Engineer: How does a nanobody grip a site where exposed hydrophobic helix faces are bordered by lysines and polar loops? The target is a CR-type domain-containing protein.

Target sequence: MNILKVPVKFTAEDTVYTTKQTNLETECEICEGKGTIDFNNKNMRCPECHGKGKFTSNKKHYTVCEEPFIISTTKINISSDGKVNVRYKGRCGHSNYSRGTENLFFTKEEAQLKCNELNKIKILTNLEDIIVPEEFKGTTPSVDKIQERLSYYKENNKFEKYIVVNREMVLQDGYITYLLCKLLNIDYTNVIVEDQN

Starting nanobody: QVQLVESGGGLVQAGGSLRLSCAASGFTFNNFLLWWYRQAPGKEREWVAAILSVGDITWYADSVKGRFTISRDNAKNTVYLQMNSLKPEDTAVYYCNVYLFSRGLFADEYWGQGTQVTVSA

Analyst: It has to cover the nonpolar surface while accommodating the charges around it. Every binding effect here is a prediction from modeled structures, not a measurement. Numbering is sequential along each chain, rather than by an antibody scheme.

Engineer: The starting nanobody is the current lead. What does Arg103Ile do in CDR3?

Analyst: Predicted affinity is lower. Arg103 forms a salt bridge with target Asp187, which isoleucine cannot make. The mutant has no reliable pose, so that explanation is an inference.

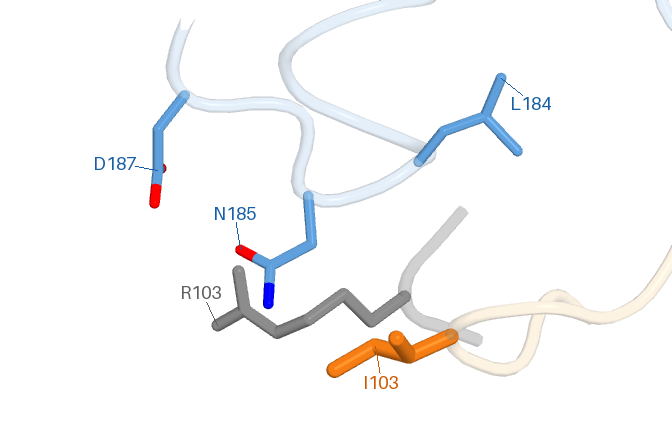
Arg103Ile near target Leu184, Asn185 and Asp187, with the old side chain gray, the new one orange and target residues blue. Here and below, any dashes link polar atoms that lie close in one sampled model; the text counts only contacts that most of the models share.

Engineer: And Leu52Trp+Leu105Ser?

Analyst: It is a poorer predicted binder. In CDR2, tryptophan keeps leucine's contacts with target Leu179 and Leu183 and adds Ile146 and Leu180, while CDR3 position 105 still only grazes target Leu184. However, binder Asn31 and Trp59 lose their original backbone hydrogen bonds, suggesting that the extra bulk shifts the fit.

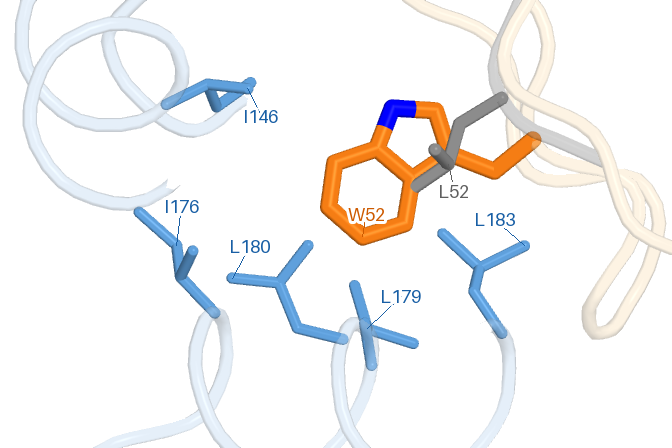
Leu52Trp near target Ile146, Leu179, Leu180 and Leu183.

Engineer: What about Ser53Leu+Trp59Tyr in CDR2?

Analyst: Predicted affinity is much lower. Ser53 skims target Leu183, while Trp59 covers target Thr140, Val143 and Ile146 and hydrogen-bonds to the Pro141 backbone. Tyrosine may not reproduce that arrangement, but the pose is uncertain and either edit could be responsible.

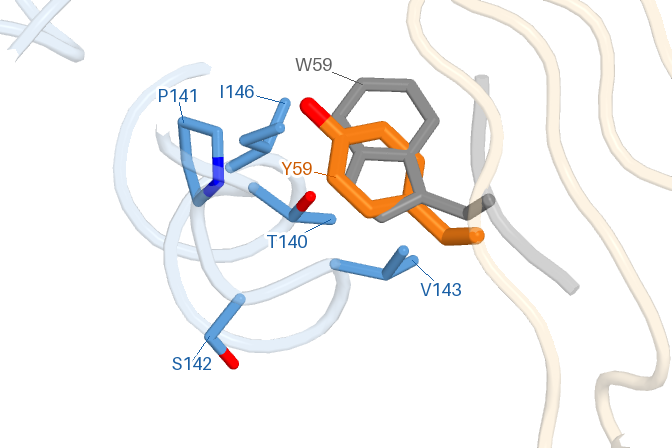
Trp59Tyr near target Thr140, Pro141, Val143 and Ile146.

Engineer: How does Phe32Gly+Ser53Gln fare?

Analyst: The pair is predicted to weaken binding. Both original residues, in CDR1 and CDR2, only brush target Leu183, and no dependable pose emerges. They may support the loops' shapes.

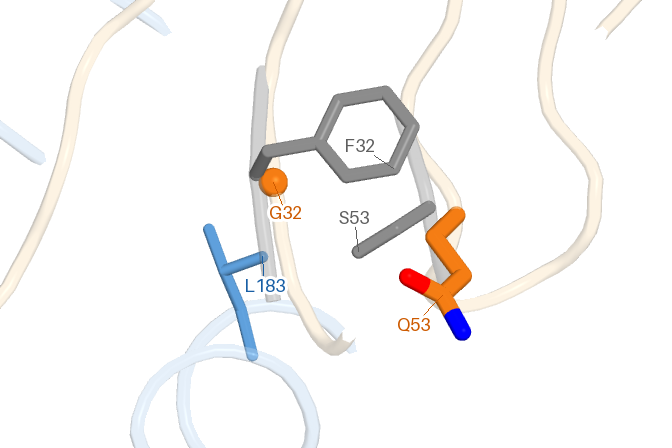
Phe32Gly+Ser53Gln near target Leu183, with the mutant overlaid on the earlier design's pose.

Engineer: And Gly55Glu+Ser102Arg?

Analyst: It is a better predicted binder and becomes the current lead. CDR2 Glu55 lightly touches target Tyr175 and Leu179, where glycine has no stable contact. CDR3 Arg102 grazes target Leu184, as serine does. Such faint contacts don't explain the gain.

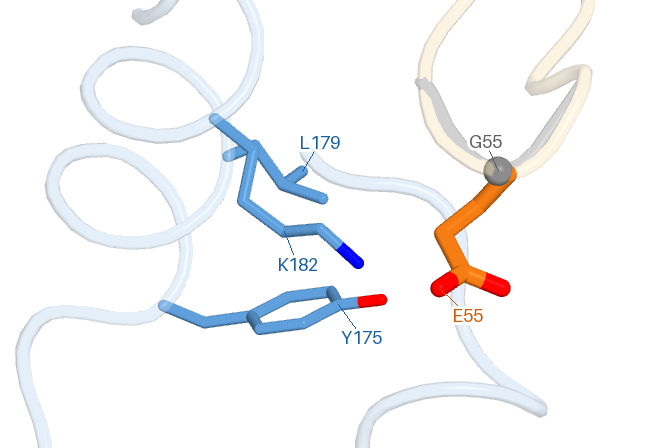
Gly55Glu near target Tyr175, Leu179 and Lys182.

Engineer: What happens with Leu33Ile+Phe101Ile?

Analyst: Predicted affinity is lower. CDR3 Phe101 spans target Leu150, Leu183 and Leu184, and isoleucine no longer reaches Leu150. CDR1 Ile33 gains packing against target Leu183, but binder Gly104 loses its backbone hydrogen bond to target Leu184. The broad ring probably covers this leucine cluster better.

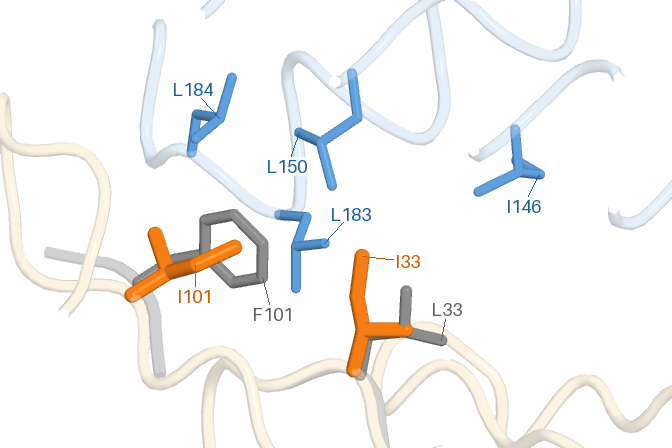
Leu33Ile+Phe101Ile near target Ile146, Leu150, Leu183 and Leu184.

Engineer: And Asn31Thr+Ser53Ala?

Analyst: This mutant is a poorer predicted binder. In CDR1, threonine rests against target Leu183 as asparagine does, but Ala53 loses serine's light touch there. Binder Val54 also leaves target Leu179, hinting at a CDR2 shift.

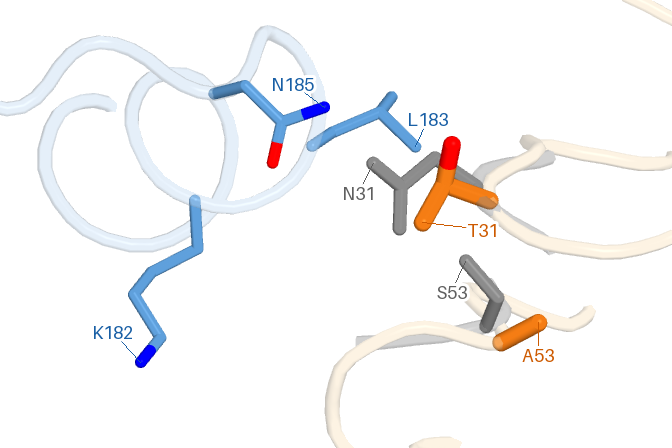
Asn31Thr+Ser53Ala near target Lys182, Leu183 and Asn185.

Engineer: What does Phe106Arg do in CDR3?

Analyst: It is predicted to weaken binding. Phenylalanine lies against target Lys154, whereas arginine finds no lasting contact, and binder Gly104's hydrogen bond disappears. A positive charge beside that lysine is plausibly unfavorable.

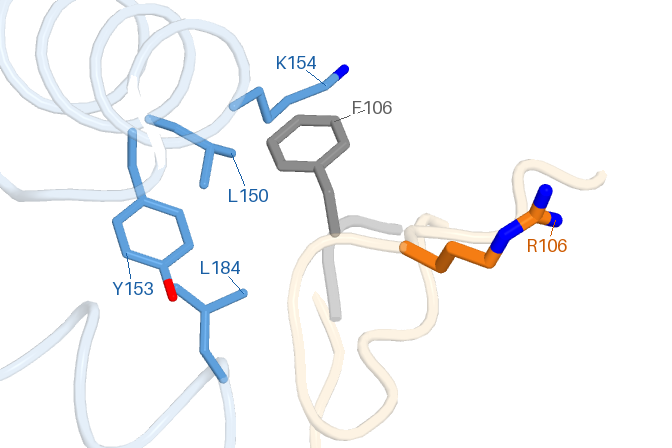
Phe106Arg near target Leu150, Tyr153, Lys154 and Leu184.

Engineer: How about Phe32Met+Phe101Met?

Analyst: Predicted affinity is lower. Met32 skims target Leu183 as before, but Met101 keeps only Leu184 of the target's leucine cluster, and binder Gly104's bond is lost. A flexible chain seems a poor substitute for the ring, though both edits may contribute.

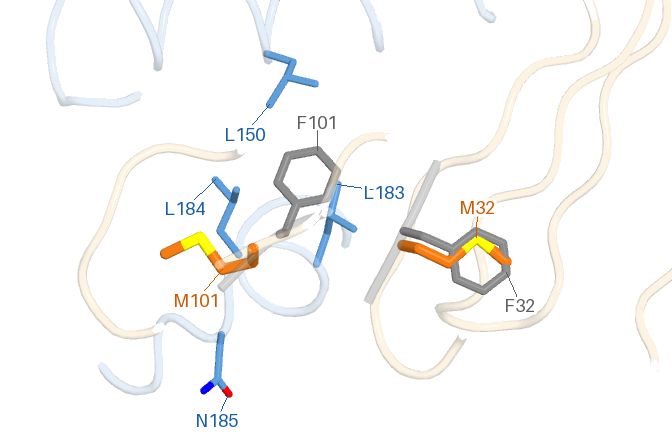
Phe32Met+Phe101Met near target Leu150, Leu183, Leu184 and Asn185.

Engineer: And Phe32Leu alone?

Analyst: It is a poorer predicted binder. Either side chain only brushes target Leu183, and no contact is lost, so the contacts offer no explanation. Phenylalanine may brace CDR1.

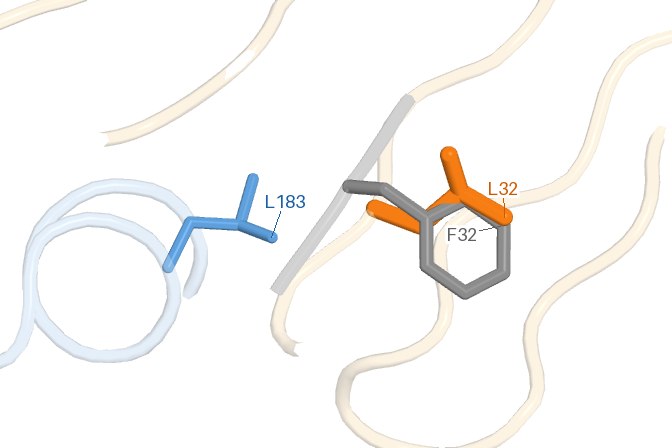
Phe32Leu near target Leu183.

Engineer: What about Tyr99Glu in CDR3?

Analyst: Predicted affinity is higher, and this becomes the current lead. Tyrosine has no consistent target contact, while glutamate forms a salt bridge with target Lys154. The gain probably comes from pairing that charge at the edge of the hydrophobic patch.

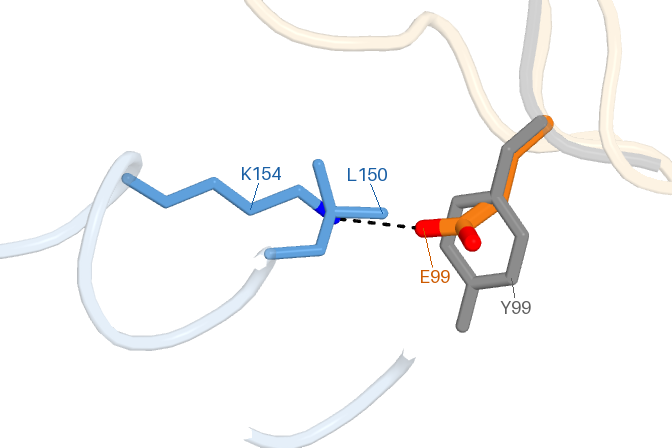
Tyr99Glu near target Leu150 and Lys154.

Engineer: And Leu52Val+Val54His?

Analyst: The pair is predicted to weaken binding greatly. Val52 still meets target Leu183. Val54 sits against target Leu179, Lys182 and Leu183, but histidine retains only Lys182. A polar ring likely suits those leucines poorly, although shortening position 52 may also matter.

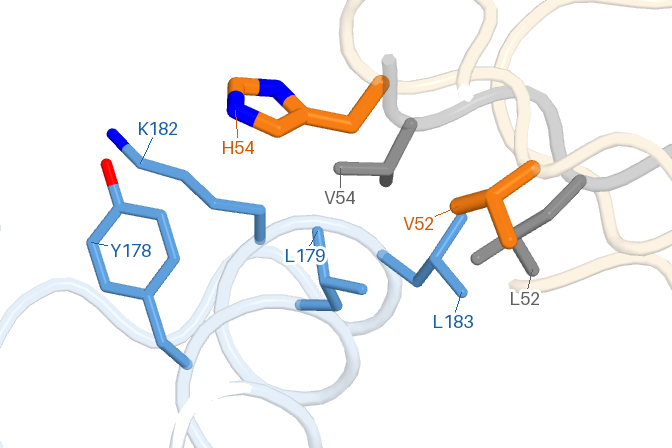
Leu52Val+Val54His near target Tyr178, Leu179, Lys182 and Leu183.

Engineer: How does Phe101Leu+Phe106Gln do?

Analyst: Predicted affinity is lower. Leu101 keeps target Leu150 and Leu184 but loses Leu183. Position 106 now lacks a stable contact with either side chain. Binder Arg103 also loses its bonds to target Asn185 and Asp187, suggesting that CDR3 settles differently.

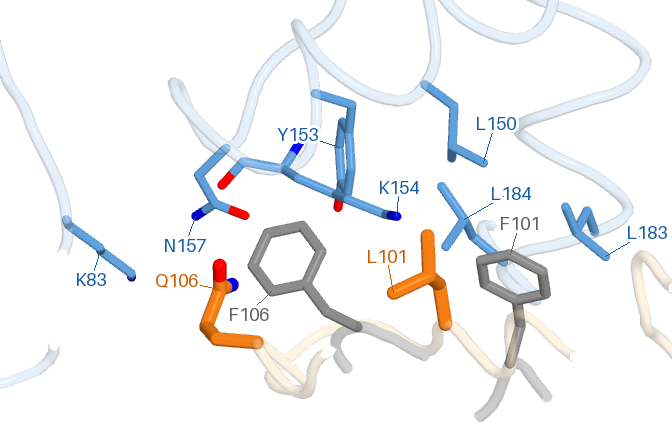
Phe101Leu+Phe106Gln near target Leu150, Lys154, Leu183 and Leu184.

Engineer: And Trp35Val+Leu52Val?

Analyst: It is a much poorer predicted binder. CDR1 Trp35 spans target Val143 and Gln147, but valine reaches only Val143. Val52 keeps target Leu183, while binder Ile57 leaves target Leu179. Shrinking both side chains probably loosens the packing, despite a new salt bridge from binder Glu55 to target Lys137.

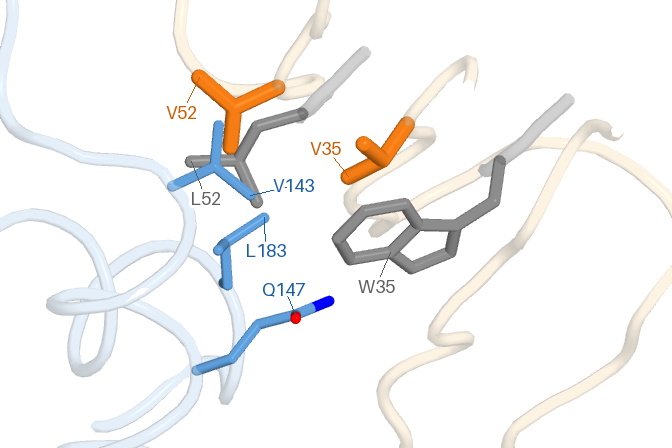
Trp35Val+Leu52Val near target Val143, Gln147 and Leu183.

Engineer: What about Trp35Arg+Glu55Ile?

Analyst: Predicted affinity is far lower. The edits replace the ring on target Val143 and Gln147 with a charge, and remove a glutamate skirting target Tyr175, Leu179 and Lys182. Burying arginine could be costly, but there is no trustworthy pose and the edits aren't separated.

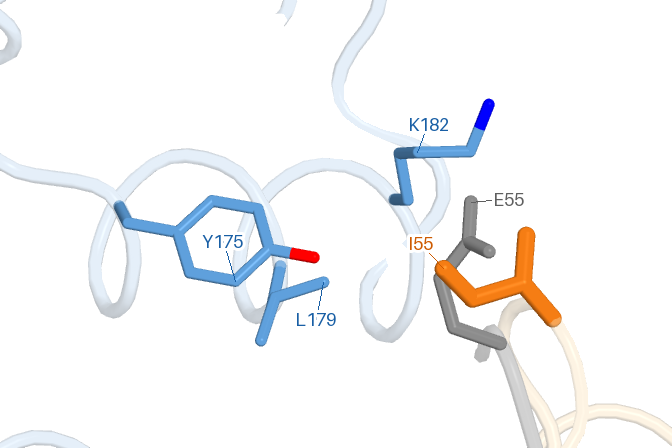
Glu55Ile near target Tyr175, Leu179 and Lys182.

Engineer: And Ser53Ile?

Analyst: It is predicted to weaken binding sharply. Serine's light touch on target Leu183 vanishes, binder Val54 leaves target Leu179, and binder Asn31 trades its hydrogen bond to target Asn185 for one to the Lys182 backbone. Since the alanine, leucine and glutamine mutants also fare worse, albeit with companion edits, serine's small size and hydroxyl may both help shape CDR2.

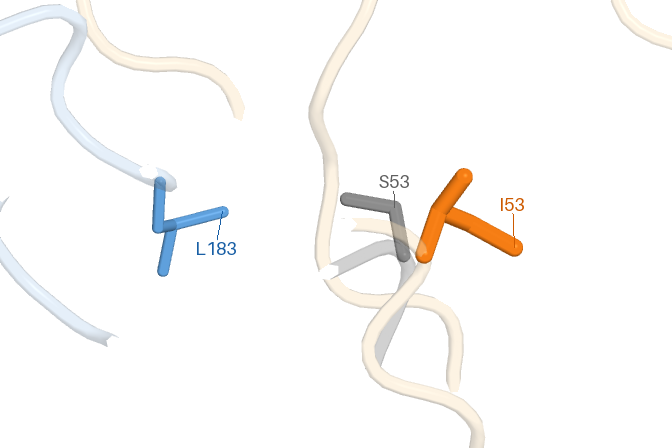
Ser53Ile near target Leu183.

Engineer: What does Asn30Ser+Leu100Val do?

Analyst: It is a better predicted binder and becomes the current lead. Neither position, in CDR1 or CDR3, holds a target contact before or after. Their neighbors gain hydrogen bonds: Asn31 to the backbone of target Lys182 and Leu183, and the Phe101 backbone to target Asn185. The smaller side chains may let the loops seat better.

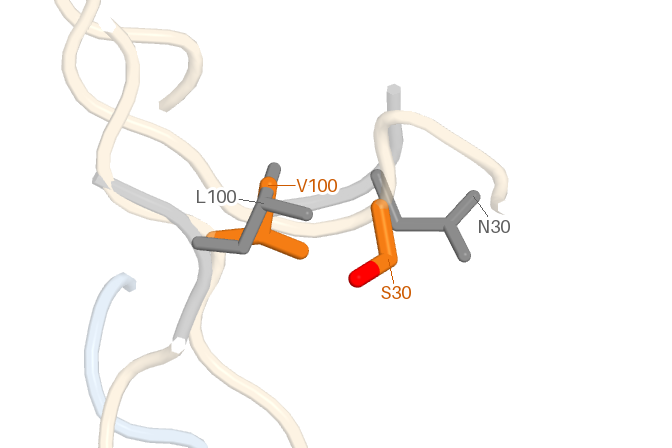
Asn30Ser+Leu100Val, with no target residue near enough to be drawn.

Engineer: And Asn31Lys+Arg102Ala?

Analyst: Predicted affinity is lower. Lys31 keeps the hydrogen bond to target Lys182 and packing against Leu183, but loses asparagine's bonds to Leu183 and Asn185. Position 102 grazes target Asn185 either way, while binder Arg103 stops packing against it. Asparagine's compact amide probably fits this helix end better.

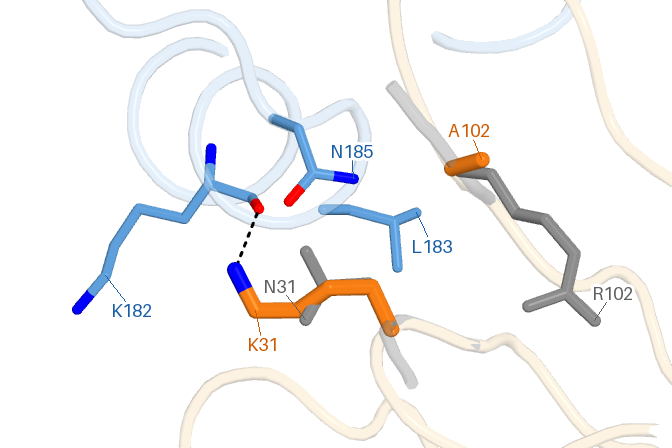
Asn31Lys+Arg102Ala near target Lys182, Leu183 and Asn185.

Engineer: Which design is best overall?

Analyst: The one carrying Asn30Ser+Gly55Glu+Tyr99Glu+Leu100Val+Ser102Arg. Its predicted affinity is much higher than the starting nanobody's, and its modeled interface is moderately confident.

Final nanobody: QVQLVESGGGLVQAGGSLRLSCAASGFTFSNFLLWWYRQAPGKEREWVAAILSVEDITWYADSVKGRFTISRDNAKNTVYLQMNSLKPEDTAVYYCNVEVFRRGLFADEYWGQGTQVTVSA

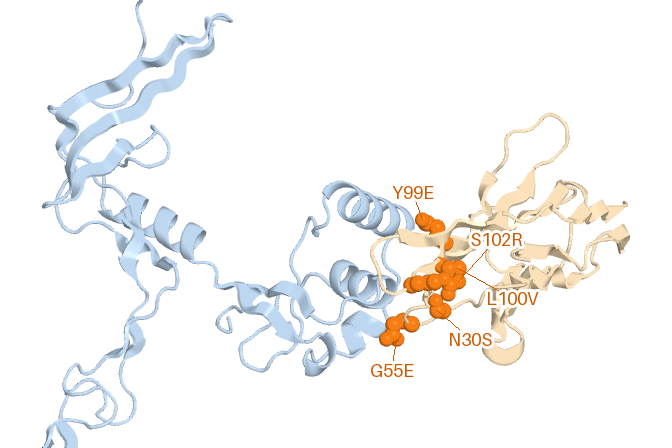
The final complex, with the target pale blue, the binder pale orange and side chains that differ from the start as orange spheres.

Engineer: So what does this target want from a binder?

Analyst: The predictions favor a hydrophobic center with matched polar edges. Large aromatics, binder Trp35, Trp47 and Trp59, cover the surface around target Val143, and binder Phe101 spans target Leu150, Leu183 and Leu184. Aliphatic binder Leu52, Val54 and Ile57 cover the stretch around target Leu179 and Leu183. At the edges, binder Glu99 pairs with target Lys154, binder Arg103 with target Asp187, and binder Asn31's amide hydrogen-bonds to the helix end. Binder Phe32 and Ser53 are worth keeping despite little direct contact.

The predictions disfavor a positive charge at binder position 106 and removing the one at 103. With less certainty, because those edits come in pairs, they also disfavor shrinking the central aromatics, resizing Leu52 or making position 54 polar.